# Mutating a nanobody against acylphosphatase

The target was acylphosphatase: MAMAQDTDASGITEEQTPRLKTIEAYVTGKVQGVGFRACVRRIASQLSITGEVMNLEDGRVCIRASGDDIIIDKFLSSLQECPRAHIRDIDIYEKEPMDYEDFEIVRVY

The starting nanobody, numbered sequentially along its chain, was: QVQLVESGGGSVQAGGSLRLSCAASGRTSSLYAMAWFRQAPGKERENVAVINLVLPRKYYAESVKGRFTISRDNAKNTVYLQMNSLKPEDTAVYYCAAARRPIGGLLPASEYDYWGQGTQVTVSS

Folding the sequences together gives this model.
Amino acid sequence: MAMAQDTDASGITEEQTPRLKTIEAYVTGKVQGVGFRACVRRIASQLSITGEVMNLEDGRVCIRASGDDIIIDKFLSSLQECPRAHIRDIDIYEKEPMDYEDFEIVRVY
Amino acid sequence: QVQLVESGGGSVQAGGSLRLSCAASGRTSSLYAMAWFRQAPGKERENVAVINLVLPRKYYAESVKGRFTISRDNAKNTVYLQMNSLKPEDTAVYYCAAARRPIGGLLPASEYDYWGQGTQVTVSS
Repeated sequence: MAMAQDTDASGITEEQTPRLKTIEAYVTGKVQGVGFRACVRRIASQLSITGEVMNLEDGRVCIRASGDDIIIDKFLSSLQECPRAHIRDIDIYEKEPMDYEDFEIVRVY
Repeated sequence: QVQLVESGGGSVQAGGSLRLSCAASGRTSSLYAMAWFRQAPGKERENVAVINLVLPRKYYAESVKGRFTISRDNAKNTVYLQMNSLKPEDTAVYYCAAARRPIGGLLPASEYDYWGQGTQVTVSS
């Protein structure tokens, strides 16, 4: 168990805590220069997903997303609805759970 | 009922490449995901890669990041595992698995409904 949200003495019991899941996803397709990062941020905010999104030099978009396991699945499905973007492939890696404060577009690398 | 048959295993020197294939037959329209697992001697069976058959989603173990690629043909009846930059640690029996329900990550073997008999991959230094 890499992380638990049940804090000592005052937190919600572990059984009541949603399972935090963090993914790192690499999106291939027509995904840069088409408003995709803004769309990703909007969807993440609507679903209370935290993390970050960035364009990569090789033309892919990298998304780091943290949230409830089921909500992460919905987040990924919702990316198909981003206008002007055409997702060809999403490569997903599960990471150690991580808690971000919000969802940001990162403008470096 | 679905049958899975793996092929493409063999021996290769470290740094080499192999491509595994998994041919599915039977009631394949009921499948939502296919996956590769591997089991090294004395170790538990490890999920290596998963491909969703409905959405363009692929999941990978961190240990194979950048080296292995899961893919499928247009008919969705054959799934491949391209293994590049192979290391001795990749030596294992590789198994193809399939599920009748959506799989959203690297899940345990118990979540899969159908299994192949496995193909040996040996990477020598």

All structures and binding outcomes here were computed, and none was measured.

Mutant 1. R57N+Y59L changed CDR2 of the starting design, which served as the reference. The binder's Arg57 had formed a salt bridge with target Asp73, hydrogen-bonded to that residue's backbone and to Ser77, and lain against Leu76 and Ile92. Binder Tyr59 also touched target Ile92. Under these mutations, predicted affinity held roughly steady, and the reference was kept. Both new residues touched Ile92, and binder Leu55 settled against target Ser77. Arginine's polar contacts thus seemed dispensable, at least in this combination.

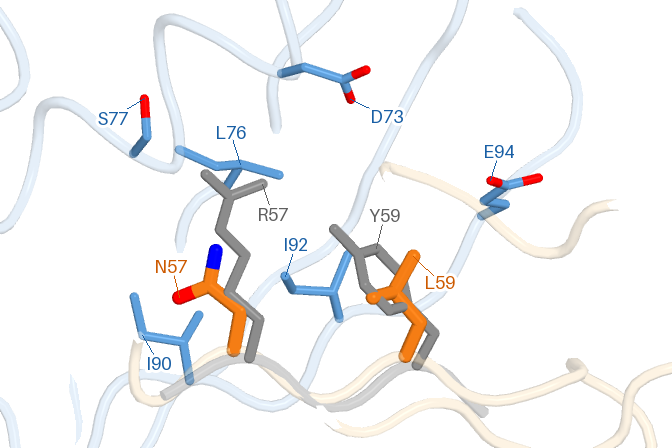
R57N+Y59L, with old side chains in gray, new ones in orange, and target residues including Asp73, Ser77 and Ile92 in blue. Dashes in these pictures mark polar contacts in a single prediction; the text goes by what most predictions agree on, which may be fewer bonds.

Mutant 2. Y59V+G105Q replaced the tyrosine resting on target Ile92 and a CDR3 glycine that grazed target Glu94. Against the reference, the pair was predicted to make a far poorer binder. Val59 still reached Ile92. Binder Gln105 hydrogen-bonded to target Lys21 while binder Gly104 lost its bond there, and binder Leu106 leaned on Glu94. These exchanges did not readily explain so large a loss.

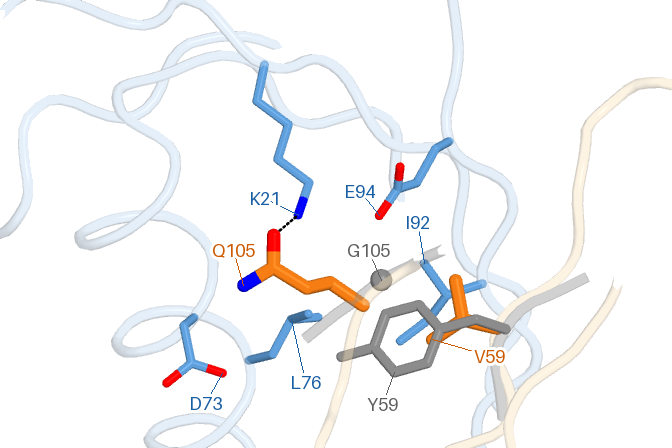
Y59V+G105Q beside target Lys21, Ile92 and Glu94.

Mutant 3. Y32K+P102Y altered residues in CDR1 and CDR3 that had no consistent contact with the target. When they were introduced, modelled binding weakened. Neither replacement engaged the target, yet binder Arg57 lost its hydrogen bond to the target's Asp73 backbone, and binder Gly104 its bond to Lys21. The effect was probably indirect, through loop shape.

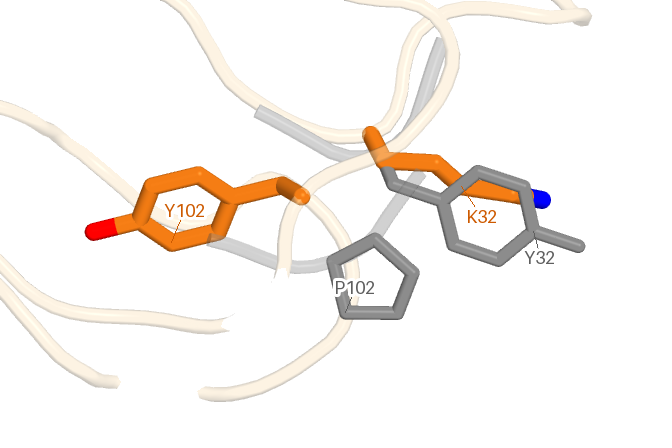
Y32K+P102Y, with no target residue near enough to be drawn.

Mutant 4. P56K+G104Q changed CDR2's Pro56, which rested on target Gln80 and shared a backbone hydrogen bond with Ile90, and CDR3's Gly104, whose backbone bonded to target Lys21. Predicted binding suffered severely. The nanobody could not be placed reliably, so no new contacts could be read. Proline restricts a backbone and glycine permits unusual turns, so either replacement might have distorted its loop.

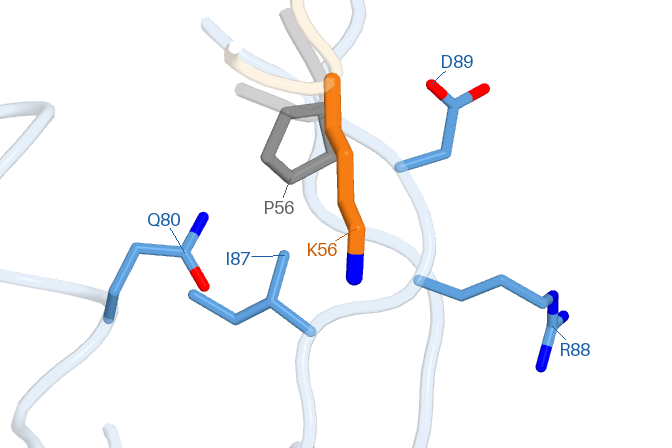
P56K near target Gln80, Ile87, Arg88 and Asp89.

Mutant 5. P56L+Y59S exchanged the proline against target Gln80 and the tyrosine against target Ile92. This lowered computed affinity sharply. No dependable binding arrangement emerged. Leucine lacks proline's backbone constraint and serine offers little packing surface, and either could have contributed.

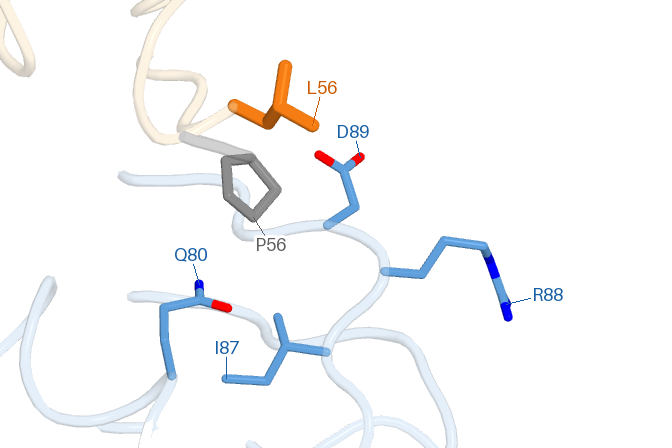
P56L, overlaid on the reference's pose, with target Gln80, Ile87 and Asp89.

Mutant 6. P56L+G104M put flexible hydrophobic side chains where the binder had met target Gln80 and Ile90 through proline, and Lys21 through glycine. Under this pair, expected affinity fell steeply. The docking was uncertain even with binder Tyr59 intact, and added hydrophobicity apparently could not make up for what was removed.

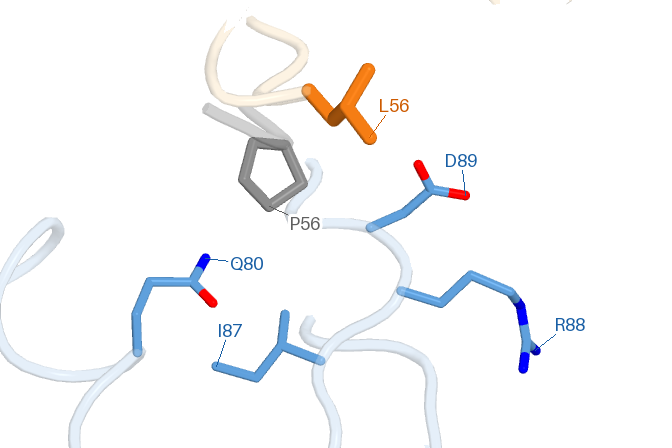
P56L beside target Gln80, Ile87, Arg88 and Asp89.

Mutant 7. P56M+G104Y enlarged the same binder residues, the proline by target Gln80 and the glycine by target Lys21. Compared with the reference, the mutant was predicted to be a much poorer binder. Its position on the target was unresolved. Altered loop shape remained plausible, but the two mutations' effects could not be separated.

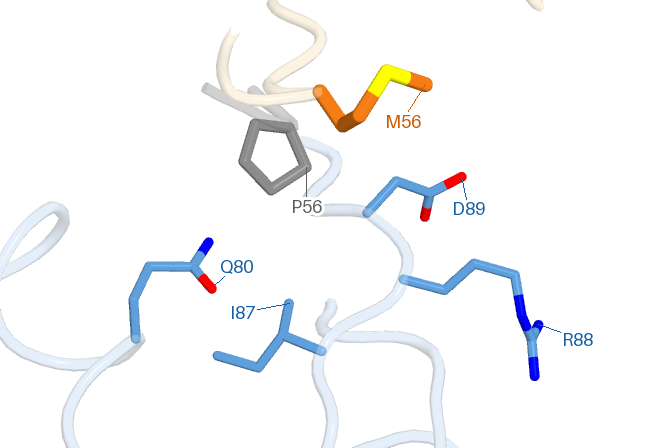
P56M with target Gln80, Ile87, Arg88 and Asp89.

Mutant 8. R57H+K58M replaced neighbouring positive residues in CDR2. Arg57 had paired with target Asp73, while Lys58 had packed and formed a salt bridge with target Asp89, its backbone bonding to those of Ile90 and Ile92. When the mutations entered the reference, predicted binding was greatly weakened. No trustworthy complex resulted. Removing positive charge opposite an acidic surface was a possible cause.

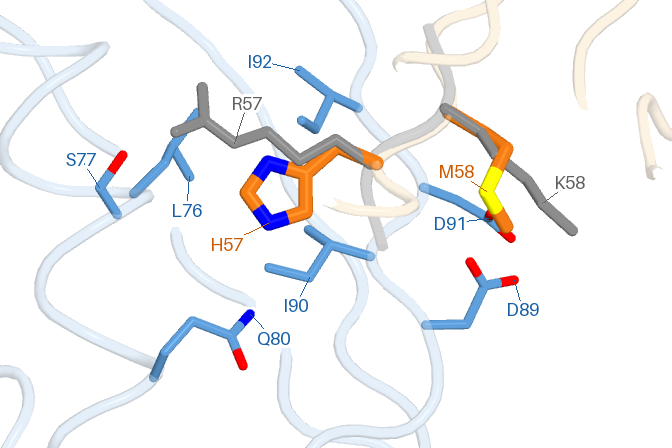
R57H+K58M, superimposed on the reference's pose, with target Leu76, Asp89, Asp91 and Ile92.

Mutant 9. P56Y+R57E put an aromatic ring in place of the proline on target Gln80 and reversed the charge facing target Asp73. Modelled binding suffered heavily, with no reliable placement of the nanobody. Repulsion from Asp73, loss of the proline, or both may have been responsible.

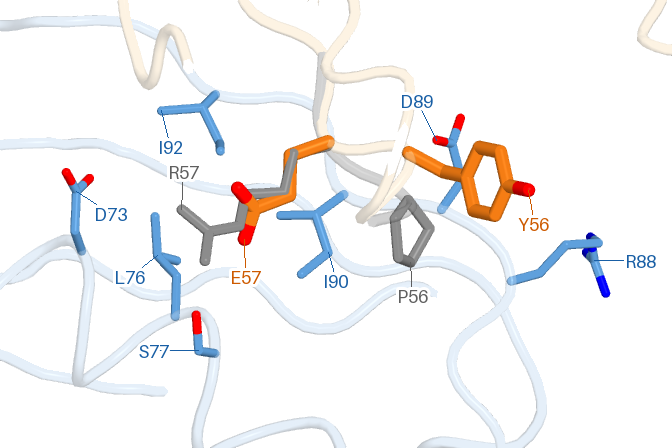
P56Y+R57E, laid over the reference's pose, near target Asp73, Leu76, Asp89 and Ile90.

Mutant 10. R57D+L106I changed the arginine paired with target Asp73 and a CDR3 leucine that brushed target Glu94. The effect was a large drop in predicted affinity. The binding mode was again uncertain. As in mutant 9, an acid at binder position 57 may have repelled Asp73, though neither mutant tested this alone.

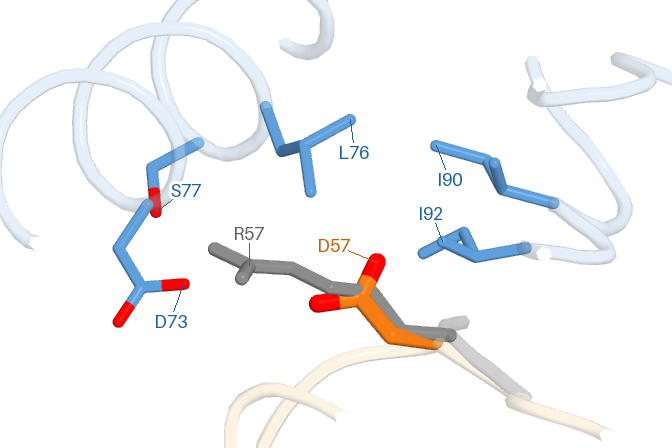
R57D, placed in the reference's pose, among target Asp73, Leu76, Ser77 and Ile92.

Mutant 11. L55V+P56A trimmed binder Leu55, which skimmed target Ser77, and Pro56, which met target Gln80 and Ile90. Under these mutations, computed affinity went down. Ala56 kept the backbone bond to Ile90 but not the Gln80 packing, and Val55 made no lasting contact. Binder Arg57 and Gly104 lost their hydrogen bonds to the target's Asp73 backbone and Lys21, respectively. Alanine perhaps disturbed the loop less than larger replacements had.

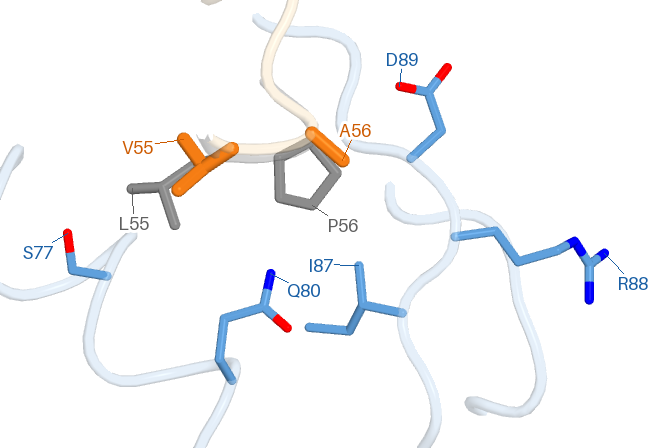
L55V+P56A beside target Ser77, Gln80 and Ile87.

Mutant 12. P56I+Y59R substituted a branched side chain for the proline on target Gln80 and a charged one for the tyrosine on target Ile92. Against the reference, this was predicted to leave a far weaker binder. Without a credible docked structure, contacts offered no explanation, although the result resembled others with a bulky residue at binder position 56.

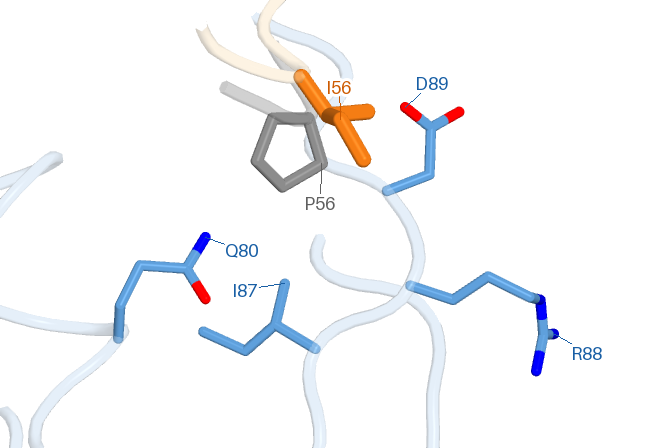
P56I near target Gln80, Ile87, Arg88 and Asp89.

Mutant 13. K58R+G104S changed the lysine paired with target Asp89 and the glycine bonded to target Lys21. When they were introduced, predicted binding improved, and this mutant became the reference. Arg58 kept lysine's packing and backbone bonds while forming salt bridges with both Asp89 and Asp91 of the target. Ser104 hydrogen-bonded to target Asp73 in place of the Lys21 contact. Arginine's broad charged group probably suited the neighbouring acids, but serine may have contributed as well.

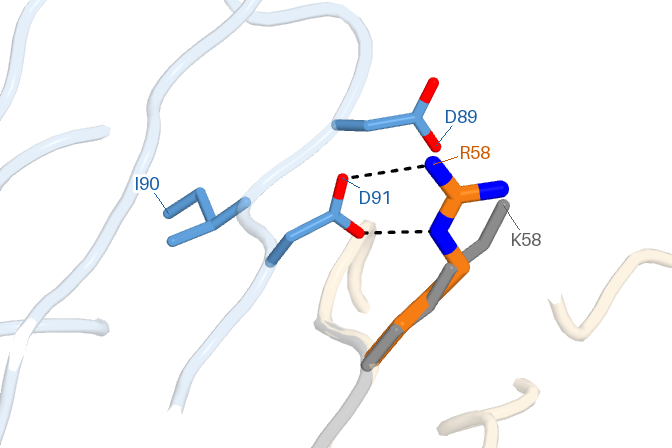
K58R with target Asp89, Ile90 and Asp91.

Mutant 14. P56Y+Y59R replaced the new reference's proline at target Gln80 and Ile90 and its tyrosine at target Ile92. Expected binding suffered badly, and no convincing arrangement was found. The binder's Arg58 and Ser104 evidently could not offset these replacements.

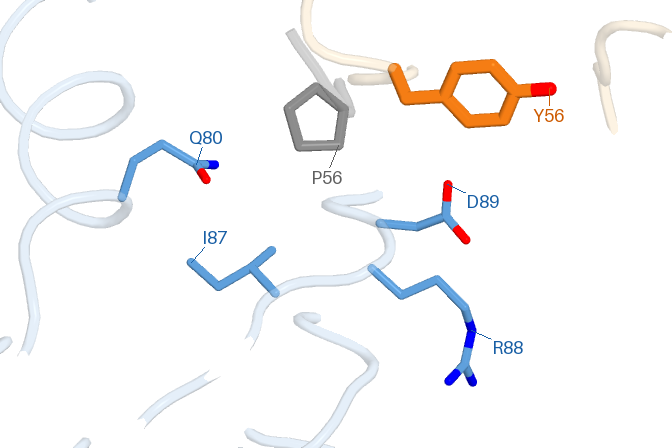
P56Y, overlaid on the reference's pose, beside target Gln80, Ile87 and Asp89.

Mutant 15. L55Q+R57W changed the leucine skimming target Ser77 and the arginine that bonded to target Asp73 and Ser77 while lying across Leu76 and Ile92. The pair raised predicted affinity and was carried into the reference. Gln55 only brushed target Ser77 and Gln80, whereas Trp57 packed against Asp73, Leu76 and Ser77 on the target's helix and Ile90 and Ile92 on its strand. Covering this partly hydrophobic patch probably outweighed the lost salt bridge, although tryptophan was not tested alone.

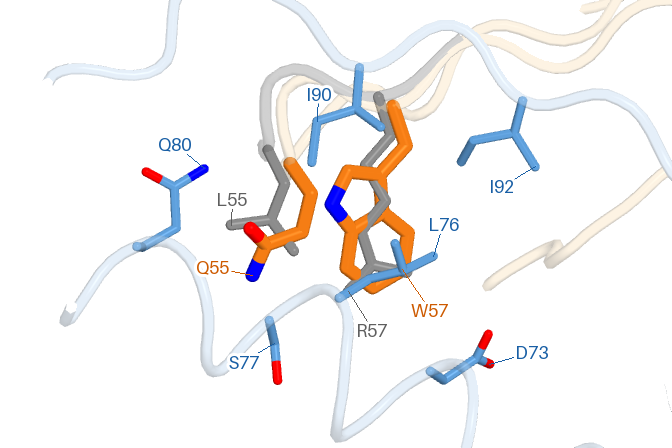
L55Q+R57W among target Asp73, Leu76, Ser77, Gln80, Ile90 and Ile92.

Mutant 16. W57N+R58K replaced the tryptophan spanning the target's helix and strand and the arginine bridging target Asp89 and Asp91. Under these mutations, modelled affinity dropped sharply. Asn57 touched only target Ile92, Lys58 did not reach Asp91, and binder Ser104 lost its bond to target Asp73. Binder Pro56 gained packing against target Ile87, Asp89 and Ile90. Asparagine had been tolerated in mutant 1, but here the pair apparently undid gains that the starting design never had.

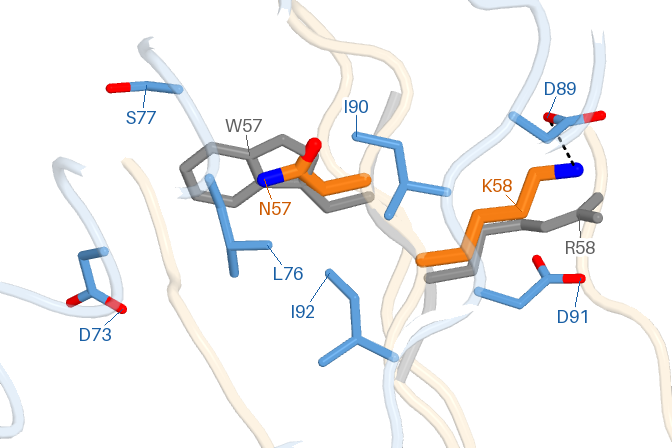
W57N+R58K near target Leu76, Asp89, Asp91 and Ile92.

Mutant 17. Y59F+S104V removed hydroxyl groups from the tyrosine on target Ile92 and the serine bonded to target Asp73. Against the reference, the result was predicted to be a poorer binder. Phe59 still touched Ile92, while Val104 pressed on Asp73 without a hydrogen bond, and binder Trp57 lost contact with that aspartate. A nonpolar group beside a carboxylate was a likely cost, though the tyrosine hydroxyl may also have mattered.

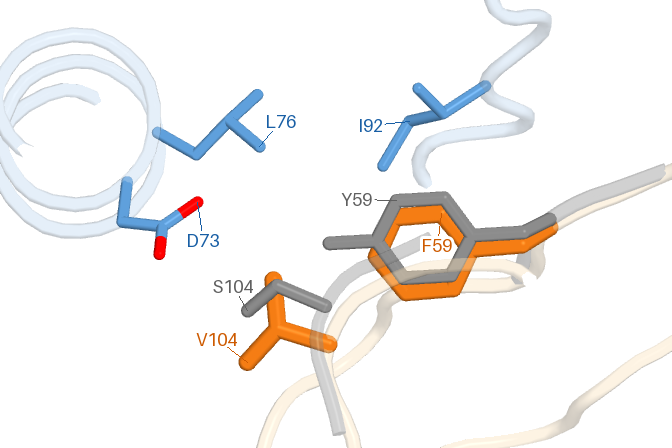
Y59F+S104V with target Asp73, Leu76 and Ile92.

Mutant 18. W57M+A109P changed the tryptophan covering target Asp73, Leu76, Ser77, Ile90 and Ile92, and a CDR3 alanine with no persistent target contact. When the pair was introduced, computed binding improved, making this the reference. Met57 kept all those contacts except Asp73, and binder Pro56 gained packing against target Ile87 and Ile90. Pro109 did not engage the target. Flexible methionine may have let CDR2 settle closer, or the new proline may have steadied CDR3.

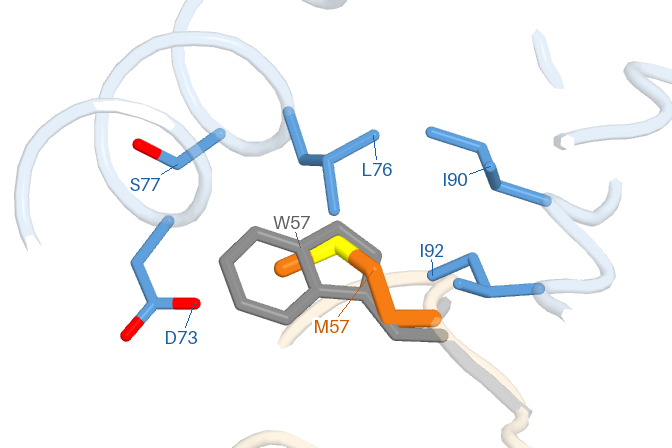
W57M among target Asp73, Leu76, Ser77, Ile90 and Ile92.

Mutant 19. P56R+S104D replaced the proline now nestled against target Gln80, Ile87, Asp89 and Ile90, and the serine bonded to target Asp73. Predicted binding suffered greatly. Arg56 merely grazed target Arg88, Asp89 and Ile90 and lacked the backbone bond, while Asp104 brought negative charge close to Asp73. Lost fit and repulsion probably both played a part.

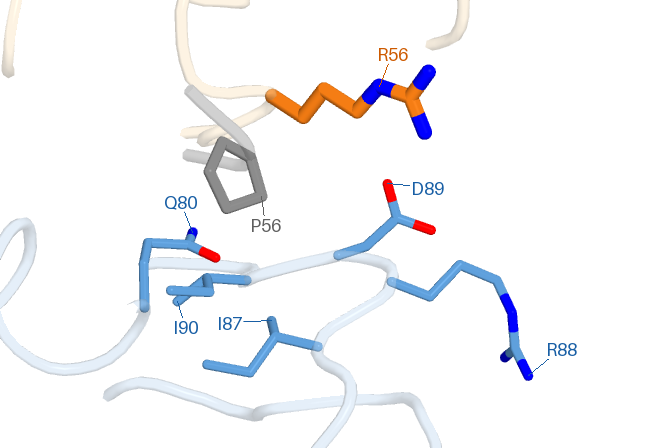
P56R beside target Gln80, Ile87, Arg88, Asp89 and Ile90.

The best design was mutant 18, which carried L55Q+R57M+K58R+G104S+A109P relative to the start. It was predicted to bind far better than the starting nanobody, through a confidently modelled interface. Its sequence was: QVQLVESGGGSVQAGGSLRLSCAASGRTSSLYAMAWFRQAPGKERENVAVINLVQPMRYYAESVKGRFTISRDNAKNTVYLQMNSLKPEDTAVYYCAAARRPISGLLPPSEYDYWGQGTQVTVSS

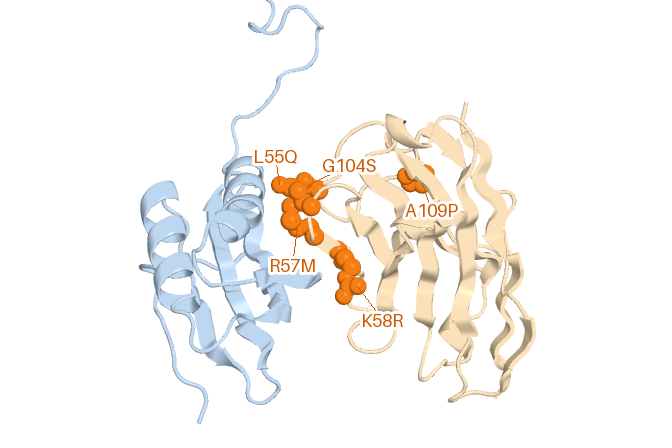
The whole final complex, with the target in pale blue, the binder in pale orange, and side chains that differ from the start as orange spheres.

The predictions favored a binder that ran alongside the target's strand, with binder residues 56, 58 and 60 making backbone hydrogen bonds to Ile90 and Ile92. They preferred proline at 56, a sizeable hydrophobic residue such as methionine or tryptophan at 57 between the target's helix and strand, and arginine at 58 facing target Asp89 and Asp91. Tyr59 against target Ile92 and a small hydrogen-bonding serine at 104 beside target Asp73 completed the loop contacts. The framework also took part, though it was never mutated: Tyr60 packed against target Asp91 and Tyr93, Glu62 paired with target Lys95, and Lys65 met target Glu24, Tyr26 and Tyr93.

The predictions disfavored replacing the binder's Pro56, especially with something bulky, and placing acids at 57 or 104 near target Asp73. Mutants that removed the positive charge at 58, put large or nonpolar residues at 104, or put small or charged ones at 59 also fared poorly. Because every mutation came with a partner, these preferences remained inferences from recurring patterns.